Q: Two sequences frame this discussion. The target is a DUF1877 family protein from Chryseobacterium, possibly one domain of it, and the binder is a 93-residue minibinder.
Target sequence: MGIIVQYVTTKDRNILLKIAEQENSGLTLENYLNENKSEIISFGTFVKSWNPLYFLLKKISGHEIFDMLANLQSNETYDQYTKLINQEDVKVIFHILNTFSSAEIQGFLDDGEFCKIVSEQPGYNMDYIYDPESILIEFTALKDAVQSAYSIDAALVQVFYP
Starting binder sequence: SDEKKEEAYKEIEKLAESAPDDLKEFIEEVLENRDDDDLDDIIVKIQKYAKRSGLSQKALNKAYAGADLDDSEAGKKLKILGEIMKVLIRARN

Here is the predicted structure of the unmutated complex.
């Protein structure tokens, strides 16, 4: 089994940032998420196509922020499996994602030369990672997650499930 | 573990009993071919089924999160798919 990604935001636009400032922020976040399920808005599940998707987005946008999304070594803002995407980064990602329609993403995926380039990223299993339909599904889900946080000027949390 | 996988499959089979016919057929096919799949492969199959059925990934995520859904055919499918997603995620642990 691979690593799953999920994204989480909250109805309170400030709570994730406030928790991130605390000494035991990882435990505090875990407790908050468990105790306040009605305040949680989660997105995902991103299963097998999230890494190829981030690489595609890096290549077509030219922006290195997608390396941050792909990085399994968290900056440990909360814990080793959880990454804070602050409001400024949410805005950057939102604007980049909105320069591409789903039809344009589909066009890149239909381009065999481009899919070959994506498949050559180190660490990929070519038979495993080439799934254009799944990449497009996960693009839509990523766009939804970022839109939700952006719309209320909130942070977004990326969670890895190894 | 194989034990957690088998528990997940039994729970998914039970959820299929109340599913609309096309969803029931999909679930039965997934279970029939489960030896070729890990749990993550099954999650991908569910996401693809939802897309082919005109169900948005946002709606599937809301169902997974426990949102109240209507009694429309789409709402019934989403309730069942959301429960299956919960079963699969728990079984990974």
């Amino acid at each position: 089994m691979g690593i799953i990604v999920q994204y989480v935001t909250t109805k309170d636009r400030n709570i994730l940032l406030k928790i991130a400032e605390q000494e035991n922020s990882g435990l505090t976040l875990e407790n908050y998420l468990n105790e306040n399920k009605s305040e949680i808005i989660s997105f995902g599940t991103f299963v097998k196509s999230w890494n190829p998707l981030y690489f595609l987005l890096k290549k077509i946008s030219g922006h290195e922020i997608f390396d941050m999304l792909a990085n399994l070594q968290s900056n440990e803002t909360y814990d080793q499996y959880t990454k804070l995407i602050n409001q400024e980064d949410v805005k950057v990602i939102f604007h980049i994602l909105n320069t591409f329609s789903s039809a344009e993403i589909q066009g890149f995926l239909d381009d065999g030369e481009f899919c070959k380039i994506v498949s050559e990223q180190p660490g990929y299993n070519m038979d495993y990672i080439y799934d254009p339909e799944s990449i497009l599904i996960e693009f839509t889900a990523l766009k939804d997650a970022v839109q939700s946080a952006y719309s209320i000027d909130a942070a977004l949390v990326q969670v890895f499930y190894p | 573990s194989d034990e957690k996988k088998e528990e997940a499959y039994k729970e998914i089979e039970k959820l299929a009993e109340s599913a609309p016919d096309d969803l029931k057929e999909f679930i039965e096919e997934v279970l029939e071919n489960r030896d070729d799949d890990d749990l993550d492969d099954i999650i991908v199959k569910i996401q693809k089924y939802a897309k082919r059925s005109g169900l948005s990934q946002k709606a599937l995520n809301k169902a997974y999160a426990g949102a109240d859904l209507d009694d429309s055919e789409a709402g019934k499918k989403l309730k069942i798919l959301g429960e299956i997603m919960k079963v699969l995620i728990r079984a990974r642990n």
Which part of the target is in play?

A: The site joins the target's first residues, Met1 to Ile4, to a strand region around Phe43, Gly44 and Thr45, the loop residues Val47 and Lys48, and a helix carrying Glu133, Ile137 and Asp144. It mixes greasy patches, exposed backbone and charges of both signs. Every structure and outcome discussed here is computed by a prediction model; no experiment has tested any of them.

Q: The first trial makes Asp38Tyr and Asp40Ser together, in the loop before helix 3 and at that helix's start. Does the double variant outperform the current lead, the starting design, at binding?

A: No, it is predicted to underperform by a wide margin, so the start remains the lead. There, binder Asp38 pairs with target Lys48, while Asp40 hydrogen-bonds to the backbone of Gly2 and lies against Met1, Val47 and Lys48. With both changed, the model finds no dependable placement. Losing two negative charges beside a lysine probably hurts, though the two effects can't be separated.

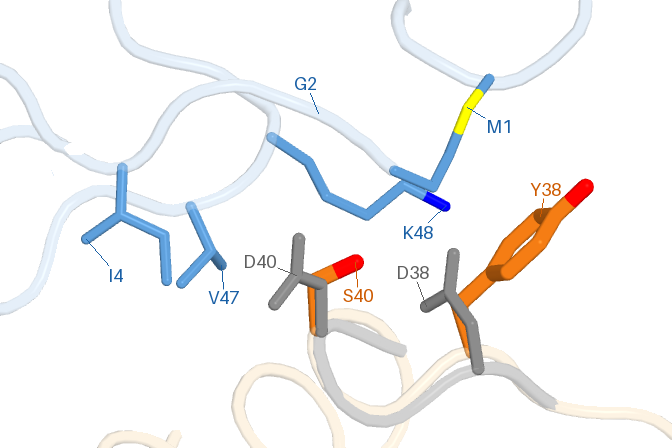
Asp38Tyr and Asp40Ser near target Met1, Val47 and Lys48, with the old side chains gray, the new ones orange and the target blue. Only one of the repeated predictions is pictured each time, with dashes for its possible hydrogen bonds; only those that persist from model to model count as bonds in the text.

Q: The next trial pairs Tyr64Lys on helix 4 with Arg92Leu on helix 5. Is predicted binding to the target worse or better?

A: Much worse, and the lead stays put. Tyr64 only grazes target Gln6, but Arg92 rests on Met1 and Ile4 and hydrogen-bonds to the backbone of Gly2. Leucine keeps some grease but can't make that side-chain hydrogen bond, a likely part of the trouble. The predicted pose is no longer reliable.

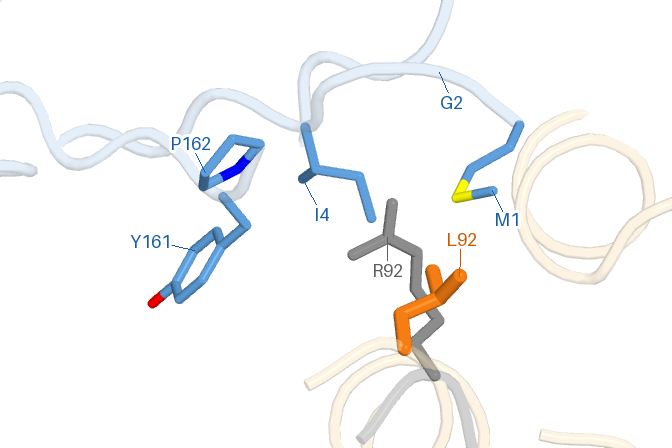
Arg92Leu near target Met1, Gly2 and Ile4.

Q: I would like to ask whether Asp40Val with Lys48Ala, both on helix 3, is bad news for the binding of the binder.

A: Yes, very bad news by the prediction; the lead is unchanged. Binder Lys48 forms a salt bridge with target Asp131 and lies along Glu133, while Asp40 holds Gly2's backbone. Both substitutions swap a charged side chain for a small nonpolar one, which probably leaves polar partners unanswered. The model can't place this variant with confidence.

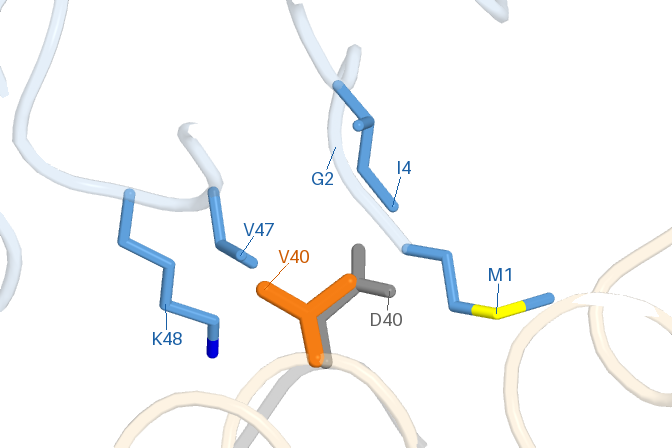
Asp40Val near target Met1, Gly2 and Val47, laid onto the earlier design's pose.

Q: Would Gln57Met on helix 4 plus Arg92Tyr on helix 5 be considered an affinity-maturing change?

A: No, it is predicted to erode affinity severely, and the lead stands. Gln57 sits against target Ile137, where methionine seems plausible. Tyrosine at 92 is large and aromatic but lacks arginine's positive charge, which may matter more. Without a trustworthy pose, the blame can't be divided.

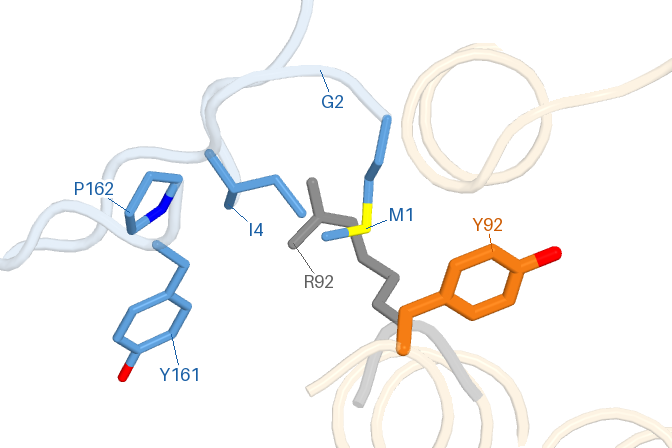
Arg92Tyr near target Met1, Gly2 and Tyr161.

Q: Now Lys51Ser on helix 3 and Lys58Leu on helix 4. Can you tell me whether the pair improves or worsens binding to the target?

A: It improves it, by a plain margin in the prediction, so both substitutions carry forward. Ser51 still sits against target Ile137, as Lys51 did. Leu58 lightly meets Phe43 as well as Asp144, and binder Arg52 gains a salt bridge with Glu133. Removing a neighboring lysine may leave Arg52 freer to pair with that glutamate, but the trial doesn't show which substitution helps.

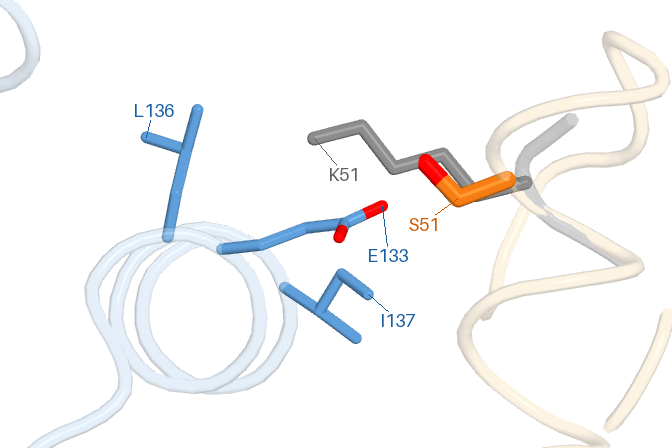
Lys51Ser near target Glu133 and Ile137.

Q: From that new lead, Lys48Gln and Ser51Glu change helix 3 again. Say whether they hurt or help the binder's binding to the target.

A: They hurt, with a large predicted loss, and the lead holds. Lys48 is the partner of target Asp131; glutamine is polar but uncharged. Glu51 also brings a negative charge to a neighborhood containing target Glu133. Both changes plausibly work against the local charge pattern, and no clear binding pose emerges.

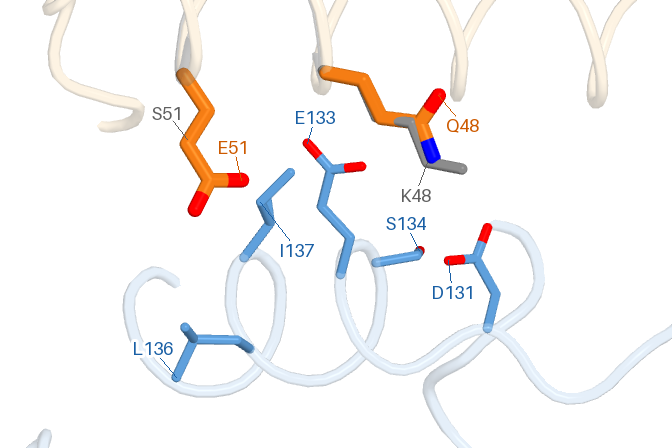
Lys48Gln and Ser51Glu near target Asp131, Glu133 and Ile137, laid onto the earlier design's pose.

Q: Does the variant with Asp41Tyr and Gln47Asn, both on helix 3, outperform the current lead?

A: No, it is predicted to fall far behind, and the lead is kept. Asp41 pairs with target Lys48, and Gln47 hydrogen-bonds to the backbone of Thr45. Tyrosine gives up the charge, while asparagine keeps the amide on a shorter side chain that may not reach. The model offers no firm placement to test either idea.

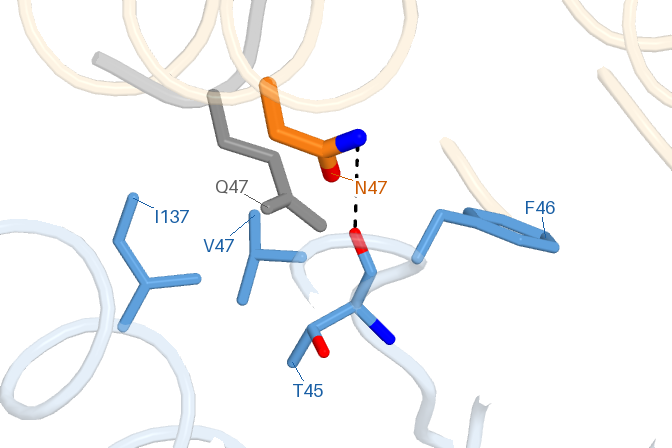
Gln47Asn near target Thr45 and Val47.

Q: Is predicted binding better or worse with Asp41Thr on helix 3 and Tyr64Phe on helix 4?

A: Worse, plainly though not drastically, so neither is kept. Thr41 replaces the salt bridge to target Lys48 with a hydrogen bond. Phe64 now rests on Phe43, and binder Met85 gains Thr45, but Asn61 loses its hydrogen bond to Ser42's backbone. Trading a charge pair for a neutral contact may outweigh the added grease.

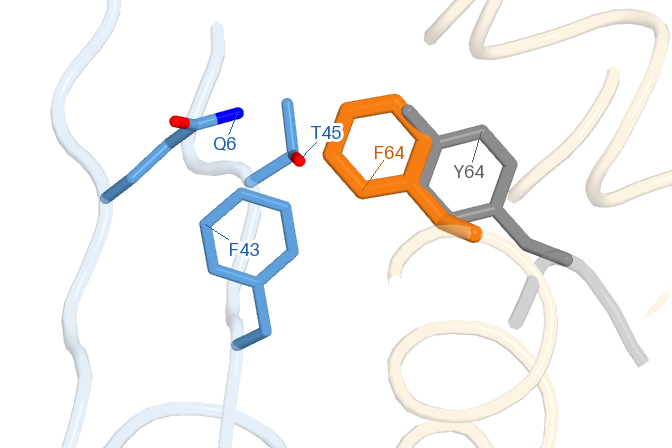
Tyr64Phe near target Gln6, Phe43 and Thr45.

Q: Is Asp40Trp on helix 3, joined by Ile89Tyr on helix 5, bad news for the binding of the binder?

A: Yes, the prediction is much worse, and the lead survives. Trp40 covers Met1, Ile4 and Val47 but loses Asp40's hydrogen bond to Gly2. Tyr89 moves from light contact with Ile4 and Thr45 to Phe46. Arg92 also loses Met1 and its own bond to Gly2. Two bulky aromatics probably disturb their surroundings, so extra surface doesn't pay here.

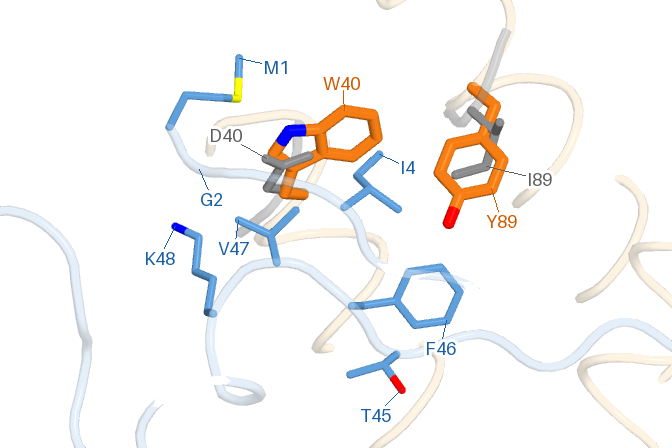
Asp40Trp and Ile89Tyr near target Met1, Gly2, Ile4 and Phe46.

Q: Would Glu13Lys on helix 1 with Gln57Ile on helix 4 be an affinity-maturing change?

A: No, it is expected to erode affinity, by a plain margin, and the lead remains. Residue 13 has no lasting contact with the target before or after. Ile57 still meets Ile137, and Tyr64 gains Gln6, while Asn61 loses Ser42 and Arg92 loses Met1. The direct contacts at the two changed sites don't explain the drop.

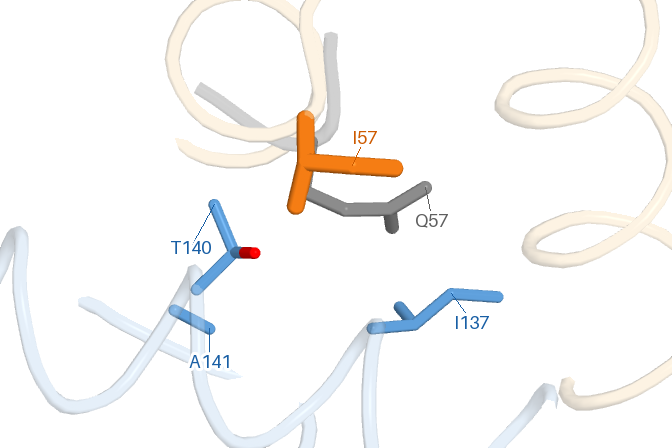
Gln57Ile near target Ile137 and Ala141.

Q: Does combining Gln47Glu and Arg52Leu, both on helix 3, improve or worsen binding to the target?

A: It worsens it greatly, by prediction, and the lead is untouched. Gln47 bonds to Thr45's backbone, and Arg52 pairs with target Glu133. Leucine can't make that salt bridge, and glutamate swaps a neutral amide for a negative charge. Either could contribute to the lost confidence in the pose.

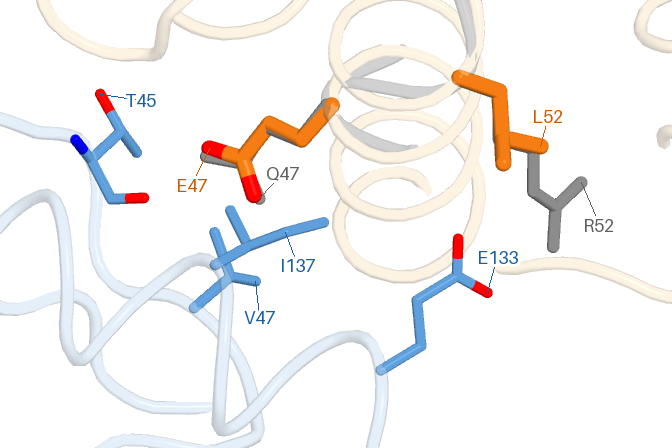
Gln47Glu and Arg52Leu near target Thr45 and Glu133, laid onto the earlier design's pose.

Q: Do Gln47Lys on helix 3 and Asn61Asp on helix 4 hurt or help the binder's binding?

A: They hurt, and the predicted loss is large; the lead stays. Asn61 lies on target Phe43 and hydrogen-bonds to the backbone of Ser42 and Gly44. Both substitutions replace a neutral amide with a charged group, which may suit these backbone contacts poorly. No secure pose remains to say which matters more.

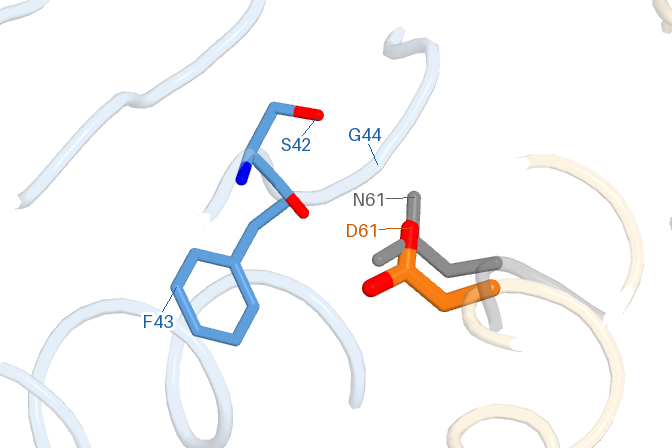
Asn61Asp near target Ser42, Phe43 and Gly44, laid onto the earlier design's pose.

Q: Does Tyr64Leu on helix 4 with Arg92Ala on helix 5 outperform the current lead?

A: No, it is predicted to underperform, by a plain margin, so the lead holds. Leu64 brushes Gln6 and Thr45. Ala92 keeps Met1 but gives up Ile4 and the hydrogen bond to Gly2, while Asn61 loses Ser42. Alanine is probably too small and nonpolar to replace arginine, though residue 64 changes too.

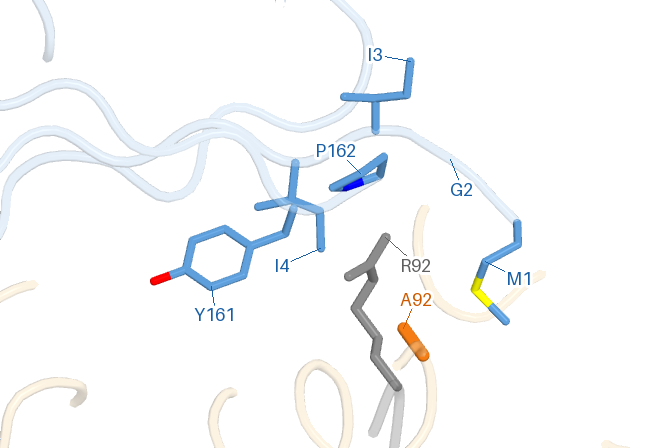
Arg92Ala near target Met1, Gly2 and Ile4.

Q: Is predicted binding worse or better with Ile43Leu on helix 3 and Lys86Arg on helix 5?

A: Better, by a plain margin, and both substitutions join the lead. Leu43 still rests on target Val47, and Arg86, like Lys86, has no steady target contact. Elsewhere, Asp40 gains Ile4, while Asn61 gains Gly44 and exchanges its hydrogen bond to Ser42's backbone for one to Thr45's. Leucine's slightly different shape may let the helix settle better, but the pair isn't separated.

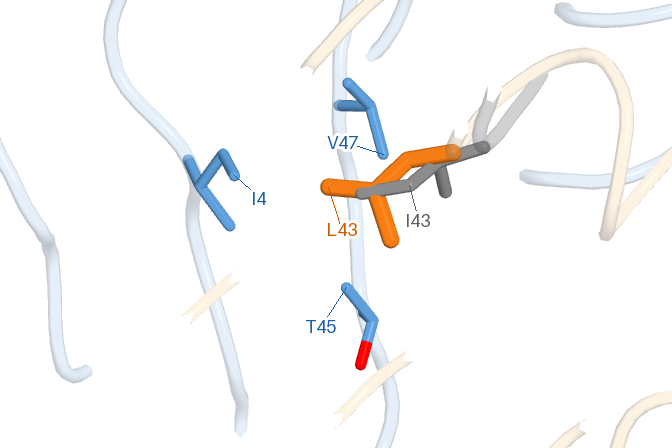
Ile43Leu near target Ile4, Thr45 and Val47.

Q: Is Arg52Tyr on helix 3 together with Arg92Met on helix 5 bad news for binding?

A: Yes, the model predicts a steep loss, and the lead is unchanged. Arg52 pairs with target Glu133; Arg92 now hydrogen-bonds to the backbone of both Gly2 and Tyr161. Neither replacement carries a positive charge, which likely costs the salt bridge at least. The predicted placement becomes uncertain.

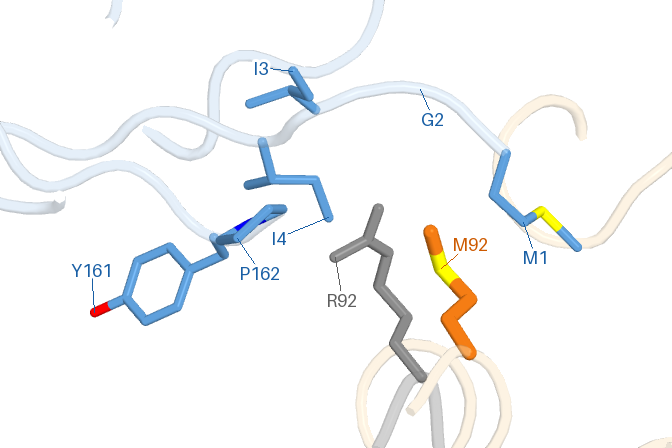
Arg92Met near target Met1, Gly2 and Tyr161.

Q: Would Asp40Ile with Leu43Arg, both on helix 3, mature affinity?

A: No, it is predicted to erode it heavily, and the lead stands. Asp40 bonds to Gly2's backbone, and Leu43 covers Val47. Isoleucine removes a charge where one is used, and arginine puts one against a greasy residue, so the polarity is probably wrong at both places. No convincing pose results.

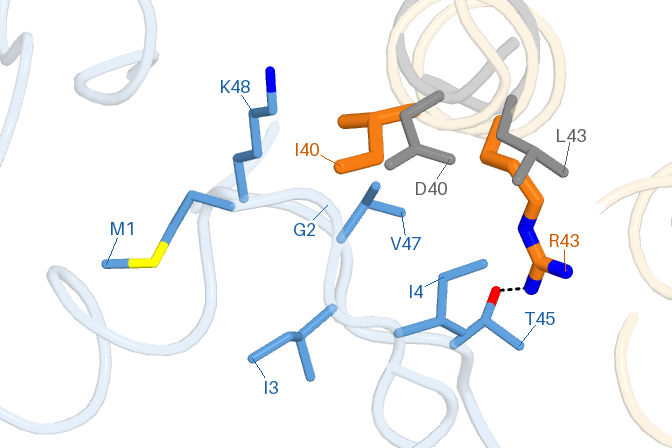
Asp40Ile and Leu43Arg near target Met1, Gly2 and Val47.

Q: Which design is the overall best, then?

A: It is the lead carrying Lys51Ser, Lys58Leu, Ile43Leu and Lys86Arg, predicted to be far better than the start, with a confident interface.
Final binder sequence: SDEKKEEAYKEIEKLAESAPDDLKEFIEEVLENRDDDDLDDILVKIQKYASRSGLSQLALNKAYAGADLDDSEAGKKLKILGEIMRVLIRARN

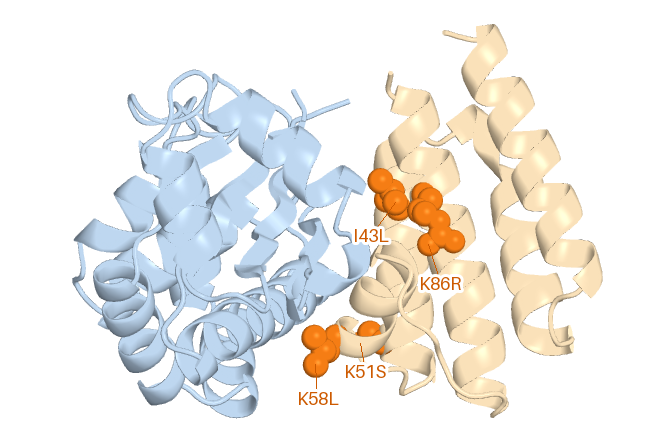
The whole final complex, target pale blue and binder pale orange, with side chains that differ from the start as orange spheres.

Q: What does this target want from a binder?

A: The predictions favor a polar, charge-matched frame around modest greasy contacts. On helix 3, they favor keeping Asp40 for Gly2's backbone, Asp41 for Lys48, Lys48 for Asp131 and Arg52 for Glu133. Gln47 and Asn61 look best as neutral amides facing strand backbone, and Arg92 as a long, positive side chain near Met1, Gly2 and Tyr161. Every replacement tried at these positions is predicted to lose, but always alongside another substitution, so each lesson is suggestive.

Leucine at 43 suits Val47, and a small serine at 51 is tolerated beside Ile137, whereas glutamate there appears in a losing pair. Gln57 is best left alone on present evidence, and Leu58 belongs to a winning pair without proven credit of its own. What to avoid is trading the charged or amide anchors for grease, or adding bulky aromatics at 40 and 89: new contacts alone don't rescue those designs in the predictions.